# Replacements in a nanobody modelled against a Tumebacillus sigma-70 domain protein

The target is a Tumebacillus protein containing an RNA polymerase sigma factor 70 region 4 type 2 domain. The site spans helices and adjoining loops, mixing charged side chains with hydrophobic ones. All structures and binding effects described here are computed, not measured.

Target sequence: MGMVKRDIDKGRRMADVFDYGSTAALKTALRSLHKLRLSAEQGCPTAQAILIDLKTALGEYKSDEVLGRVVVTDRQKEAIVLHLIDDRSLQETAQLLGVDPTAISHRVASGLKRMMHFLQTGRAA

Starting nanobody sequence: DVQLQESGGGLVQAGGSLRLSCAASGSSFRLNVRGWWRQAPGKEREFVARIDRKGGTNLADSVKGRFTISIDSAENTLALQMNRLKPEDTAVYYCFAIYWGLYWGQGTQVTVSS

Numbering is sequential along each chain, with no antibody scheme applied. Initially, the nanobody's CDR1 and CDR2 loops form salt bridges with target Asp74 and Glu78, CDR3 covers target Val81 and Leu82, and the framework meets target Leu96, Leu97 and Gly98. All replacements are in the nanobody, and each variant is compared with the baseline, the best design so far.

## Arg30Gly, Trp100Asp and Gly101Thr

Arg30 in CDR1 has no stable target contact. In CDR3, Trp100 rests against target Lys55 and Leu58, while Gly101 grazes target Val81 and Asp86. With these replacements, predicted affinity increases, and the variant becomes the baseline.

Asp100 forms a salt bridge with target Arg37, despite lying near the like-charged Glu60. Thr101 and the Leu102 backbone hydrogen-bond to target Asp86, and nanobody Arg53 gains a salt bridge with target Glu65. Gly30 makes no stable contact. Better polar pairing probably helps, although no replacement is isolated.

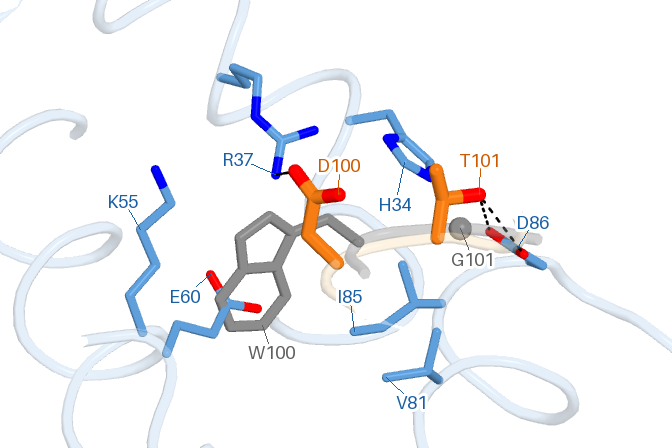
Trp100Asp and Gly101Thr near target Arg37, Lys55 and Asp86, with old side chains gray, new ones orange and target residues blue. Only one of the repeated predictions is pictured each time, with dashes for its possible hydrogen bonds; some don't hold up in repeat predictions, and the text doesn't count them.

## Leu31Met and Asn32Ala

In CDR1, Leu31 lies against target Glu65 and Asn32 hydrogen-bonds to target Lys77. The variant is predicted to bind better, so both replacements are carried forward.

Met31 meets target Lys62, Ala32 has no persistent contact, and nanobody Asp100 no longer sits close to target Glu60. Relief of that repulsion may outweigh the lost hydrogen bond.

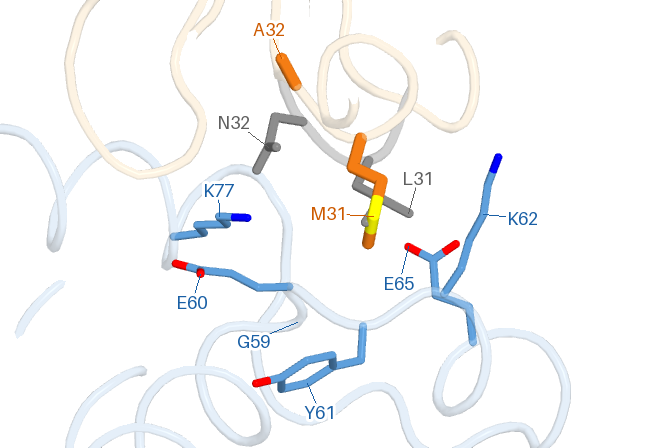
Leu31Met and Asn32Ala beside target Lys62, Glu65 and Lys77.

## Gly56Ser, Asn58Gln and Tyr99Arg

In CDR2, Gly56 has no lasting contact and Asn58 only brushes target Arg75 and Leu97 to Val99. Tyr99 in CDR3 leans on target Glu60 and hydrogen-bonds to its backbone. Predicted affinity is essentially unchanged, and the baseline stays.

The longer Gln58 hydrogen-bonds to target Arg75 and the backbone of Leu97 and Gly98. Arg99 only skims the target, and Ser56 makes no stable contact. Gains at position 58 may offset losses at 99.

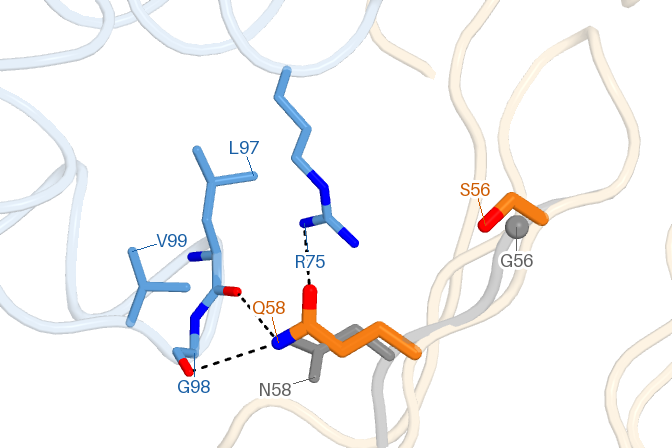
Asn58Gln and Gly56Ser near target Arg75, Leu97 and Gly98.

## Asn58Gln, Ile98Val and Tyr99Arg

Asn58 and Tyr99 start from the contacts just described, and Ile98 in CDR3 sits against target Glu78, Val81 and Leu82. This combination is predicted to strengthen binding and becomes the baseline.

Val98 keeps the same partners with a smaller side chain, Gln58 hydrogen-bonds to the target Gly98 backbone, and Arg99 remains peripheral. Nanobody Phe29 gains contact with target Glu60 and Glu65, while nanobody Asp52 loses its like-charge approach to target Asp74. Comparison with the preceding variant suggests that valine lets the loops settle more closely, but the two also differ at position 56.

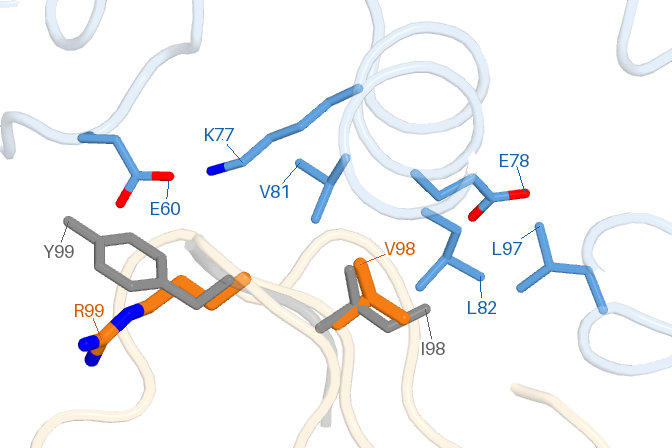
Ile98Val and Tyr99Arg beside target Glu60, Glu78, Val81 and Leu82.

## Lys54Asp and Gly56Ser

Neither Lys54 nor Gly56 in CDR2 engages the target consistently. The pair is computed to be neutral and is not kept.

Asp54 stays unengaged and Ser56 grazes target Arg75, while nanobody Asp52 nears target Glu78. The charge reversal is probably tolerated because position 54 lies outside the interface.

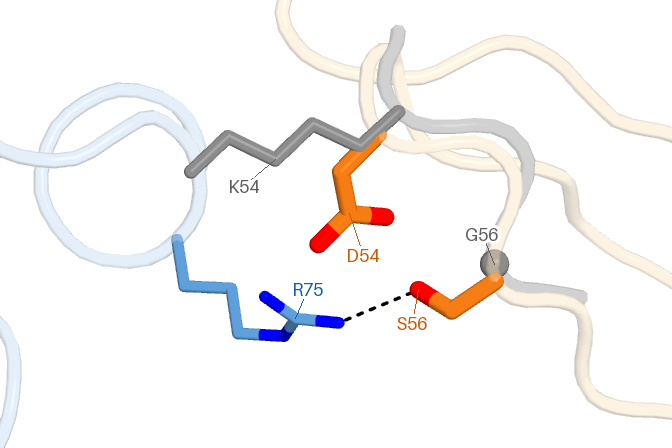
Gly56Ser and Lys54Asp with target Arg75.

## Met31Ile and Gly56Ser

In the current baseline, Met31, like Gly56, has no stable contact. The variant is predicted to bind about equally well, leaving the baseline in place.

Ile31 finds no partner and Ser56 again just reaches target Arg75, so the interface appears little altered.

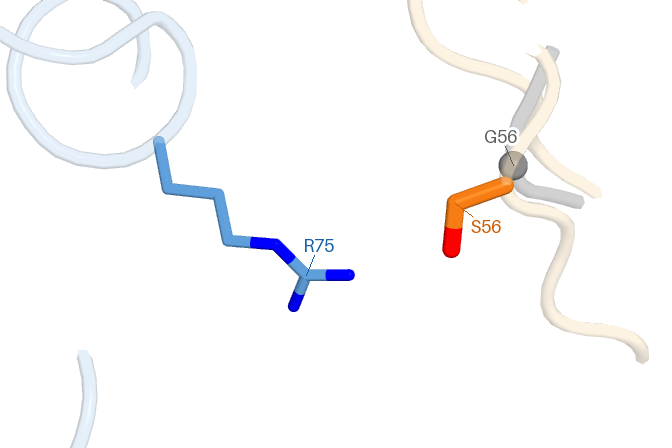
Gly56Ser next to target Arg75.

## Ser28Thr and Gly56Ser

Ser28 in CDR1 and Gly56 both lack a regular target partner. Predicted affinity holds level, and neither replacement is adopted.

Thr28 adds no contact, and Ser56 brushes target Arg75. Such a glancing contact apparently contributes little.

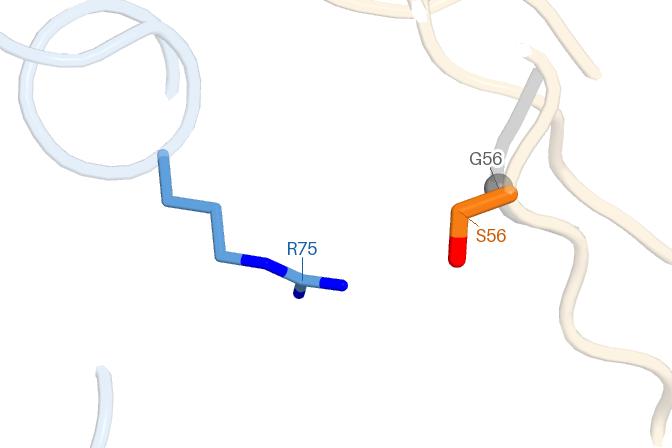
Position 56, changed by Gly56Ser, alongside target Arg75.

## Ala32Glu and Arg50Lys

Ala32 now nestles against target Asp74 and Lys77. Arg50 in CDR2 forms a salt bridge with target Glu78 and hydrogen-bonds to the target Leu97 backbone, close to Arg107. Predicted affinity decreases sharply, and the baseline stands.

Glu32 pairs with target Lys77 but also approaches the acidic Asp74. Lys50 keeps the salt bridge, loses the backbone bond and nears target Arg75, while nanobody Val98 loses target Leu82. Either replacement could be responsible: glutamate may crowd its site, and lysine offers fewer hydrogen-bond donors than arginine.

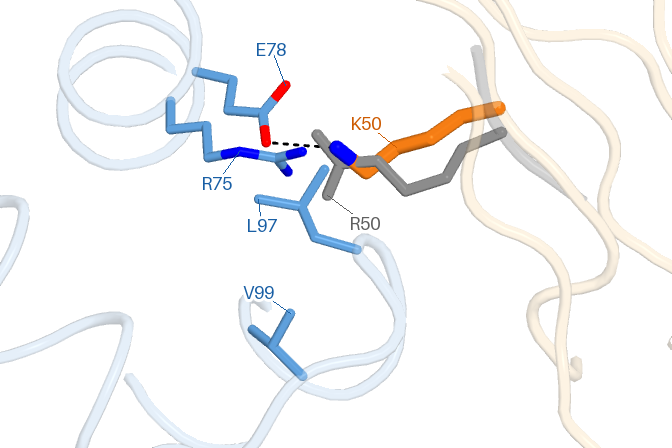
Arg50Lys among target Arg75, Glu78, Leu97 and Val99.

## Ala32His and Val98Arg

Ala32 adjoins target Asp74 and Lys77, and Val98 covers target Glu78, Val81 and Leu82. The pair is computed to be strongly unfavorable and is discarded.

No reliable binding geometry emerges, so new contacts cannot be assigned. Both side chains may be too bulky for these close-fitting positions.

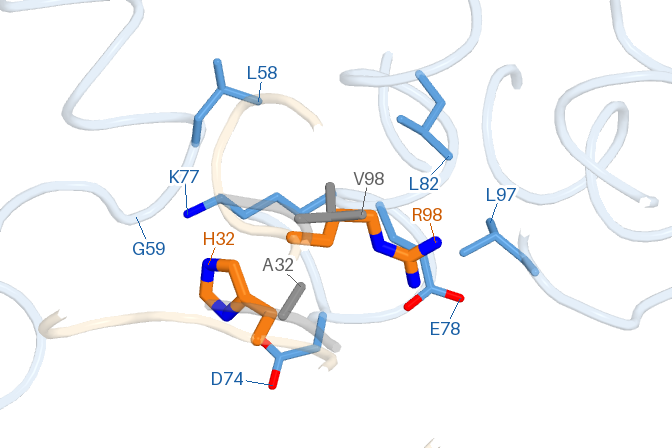
Val98Arg and Ala32His superimposed on the baseline complex, near target Asp74, Lys77, Glu78 and Leu82.

## Val98Glu and Thr101Phe

Val98 contacts target Glu78, Val81 and Leu82, and Thr101 hydrogen-bonds to target Asp86. The variant is predicted to bind far worse and is set aside.

Its placement on the target is uncertain. Glutamate would plausibly put a negative charge beside target Glu78 on a partly hydrophobic patch, and phenylalanine lacks threonine's hydrogen-bonding hydroxyl.

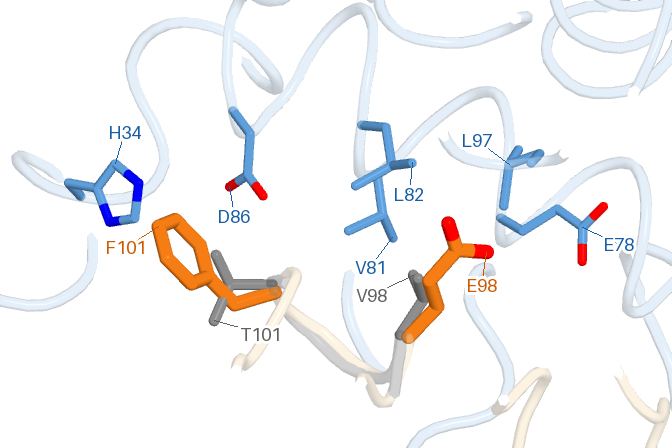
Val98Glu and Thr101Phe overlaid on the baseline complex, with target Glu78, Val81, Leu82 and Asp86.

## Phe29Lys, Gly30Tyr and Arg99Glu

Phe29 in CDR1 lies across target Glu60, Tyr61, Lys62 and Glu65. The Gly30 backbone hydrogen-bonds to target Lys77, and Arg99 lightly contacts target Glu60, Lys77 and Val81. These replacements are predicted to weaken binding greatly and are not retained.

Lys29 and Tyr30 have no stable contacts, Glu99 stays marginal, and nanobody Asp52 returns to target Asp74. Loss of the CDR1 attachment is a likely cause.

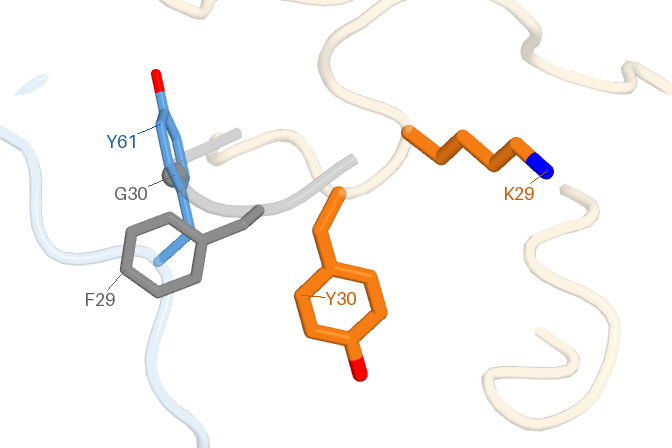
Phe29Lys and Gly30Tyr near target Tyr61, with the baseline nanobody superimposed on the variant complex.

## Phe29Ser, Arg34Met and Asp100Trp

Phe29 covers target Glu60 to Lys62 and Glu65, while Arg34 in CDR1 now has no consistent partner. Asp100 by this stage only skims target Arg37, Glu60, Val81 and Ile85. Predicted affinity decreases substantially, so the baseline is kept.

Ser29 merely grazes target Lys62, and Met34 remains unengaged. Trp100 reaches target Leu33, His34 and Lys55, but this added contact may not compensate for the missing ring at 29.

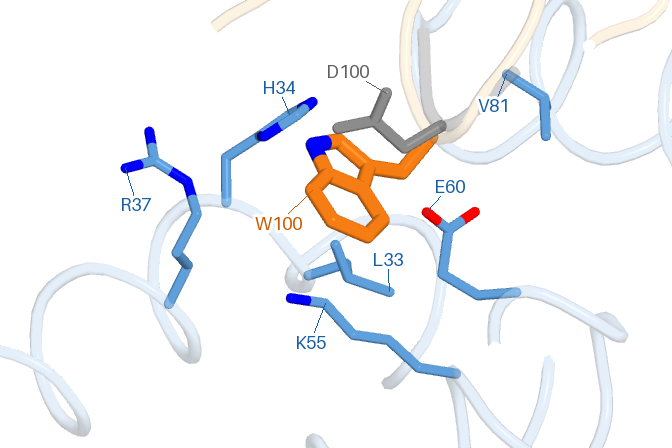
Asp100Trp among target Leu33, His34, Arg37 and Lys55.

## Phe29Ser and Val98Ile

Phe29 rests on the target's Glu60 to Glu65 segment, and Val98 on target Glu78, Val81 and Leu82. The combination is computed to be highly unfavorable and is dropped.

Ser29 touches target Lys62 and hydrogen-bonds to the backbone there and at Glu60, but loses Tyr61 and Glu65. Ile98 keeps valine's partners. Serine's hydrogen bonds seem a poor substitute for a broad aromatic surface, though isoleucine may share the cost.

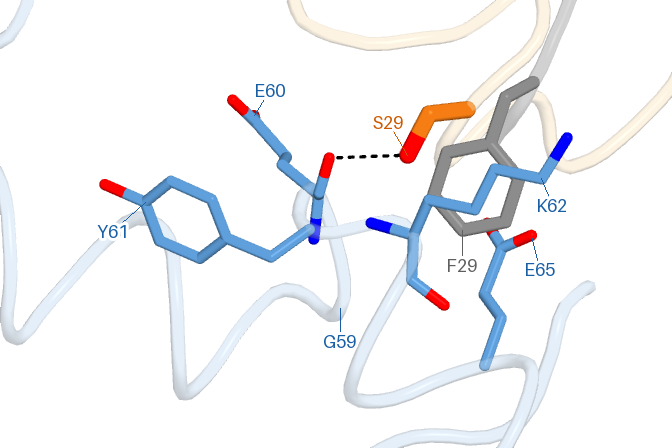
Phe29Ser beside target Glu60, Tyr61, Lys62 and Glu65.

## Phe29Lys, Thr101Asn and Leu102Met

Phe29 spans the same target segment. Thr101 and the Leu102 backbone hydrogen-bond to target Asp86, and the Leu102 side chain meets target Leu82. The variant is predicted to bind much worse, and the baseline is unchanged.

The complex cannot be modelled with confidence. Disturbing CDR1 and CDR3 together may leave too little to position the nanobody.

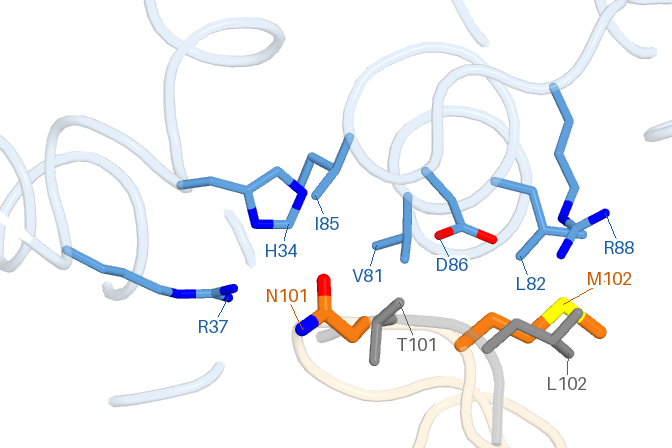
Leu102Met and Thr101Asn near target Leu82, Ile85 and Asp86.

## Asp52Glu and Asp100Tyr

Asp52 in CDR2 has no stable contact, and Asp100 sits loosely near target Arg37, Glu60, Val81 and Ile85. Predicted affinity decreases, and the pair is not adopted.

Glu52 forms a salt bridge with target Arg75, Tyr100 lies against target Leu33, Arg37, Lys55 and Glu60, and nanobody Arg99 pairs with target Glu60. These added contacts do not explain the decline.

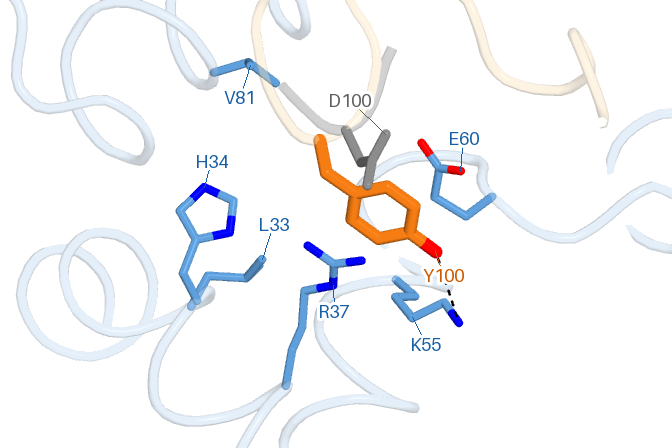
Asp100Tyr with target Leu33, Arg37, Lys55 and Glu60.

## Phe96Tyr, Asp100Glu and Thr101Gln

Phe96, at the base of CDR3, brushes target Leu96 and Leu97. Asp100 is loosely engaged near target Arg37, and Thr101 bonds to target Asp86. The set is predicted to weaken binding severely and is not carried forward.

No dependable arrangement is found. Glutamine may be too long to reproduce threonine's hydrogen bond, but the effects cannot be separated.

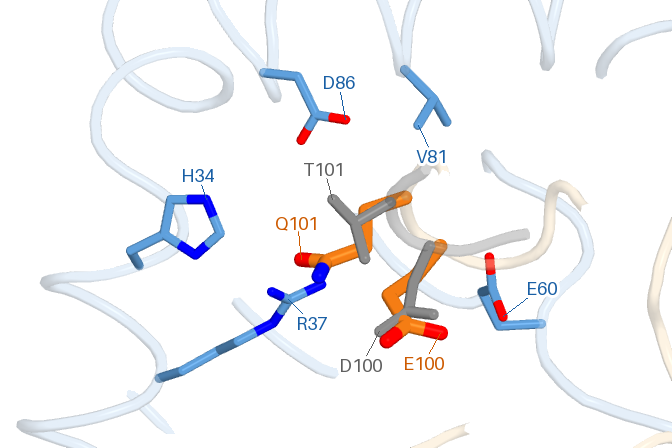
Asp100Glu and Thr101Gln placed on the baseline complex, near target Arg37, Glu60 and Asp86.

## Ala32Glu, Phe96Arg and Leu102Asn

Ala32 abuts target Asp74 and Lys77, Phe96 skims target Leu96 and Leu97, and Leu102 contacts target Leu82 and Asp86. This variant is computed to be very unfavorable, and the baseline remains.

Its orientation on the target is unresolved. Polar side chains at 96 and 102 probably suit the target's leucines poorly, and Glu32 may again crowd target Asp74.

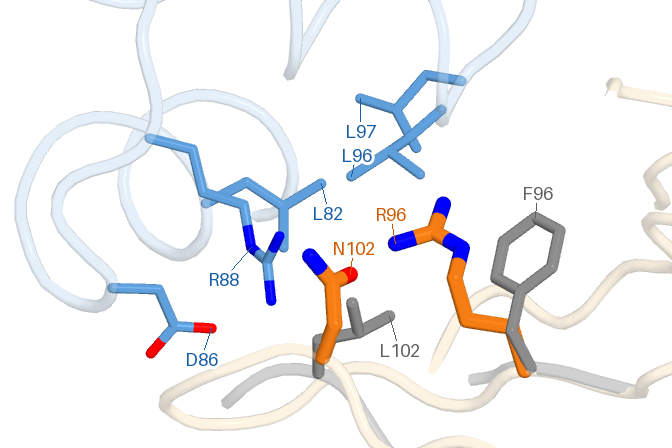
Leu102Asn and Phe96Arg superimposed on the baseline complex, beside target Leu82, Asp86, Leu96 and Leu97.

## Phe29Ser and Ala32Asn

Phe29 lies along target Glu60 to Lys62 and Glu65, with Ala32 against target Asp74 and Lys77. Predicted affinity decreases markedly, and neither replacement is kept.

Ser29 retains only faint contact with target Glu60 and Lys62, while Asn32 keeps alanine's partners. Nanobody Asp52 approaches target Asp74, and nanobody Val98 loses target Leu82, suggesting a shift across the interface.

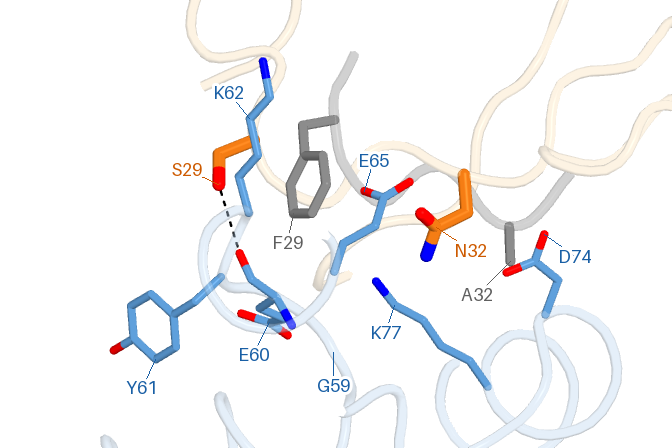
Phe29Ser and Ala32Asn near target Glu60, Tyr61, Lys62, Asp74 and Lys77.

## The final design

The best design carries Arg30Gly, Leu31Met, Asn32Ala, Asn58Gln, Ile98Val, Tyr99Arg, Trp100Asp and Gly101Thr. It is predicted to bind far better than the starting nanobody, with a confidently modelled interface.

Final nanobody sequence: DVQLQESGGGLVQAGGSLRLSCAASGSSFGMAVRGWWRQAPGKEREFVARIDRKGGTQLADSVKGRFTISIDSAENTLALQMNRLKPEDTAVYYCFAVRDTLYWGQGTQVTVSS

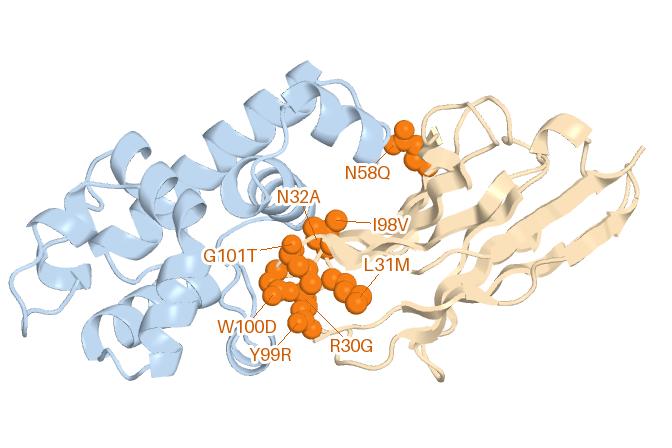
The final complex, with the target pale blue, the nanobody pale orange and side chains that differ from the start as orange spheres.

## What the predictions favor at this site

Because replacements were always combined, preferences at individual positions are inferences. In CDR1, the predictions favor aromatic Phe29 across the target's Glu60 to Glu65 segment: every variant lacking it is predicted to bind far worse. They also favor small residues at 30 and 32, beside target Lys77 and Asp74.

In CDR2, Arg50 and Arg53 complement target Glu78, Glu65 and Asp74, and Gln58 reaches the target Gly98 backbone. Framework Trp37 and Phe47 cover target Leu96 to Gly98. In CDR3, the predictions favor compact, hydrophobic Val98 against target Val81 and Leu82, with Leu102 alongside and Thr101 donating a hydrogen bond to target Asp86.

Nanobody positions 28, 31, 54 and 56 appear tolerant of the replacements tried. The predictions argue against serine or lysine at 29, larger side chains at 32, charge at 98, aromatic bulk at 100 and loss of threonine at 101, even where a replacement adds a salt bridge or hydrogen bond.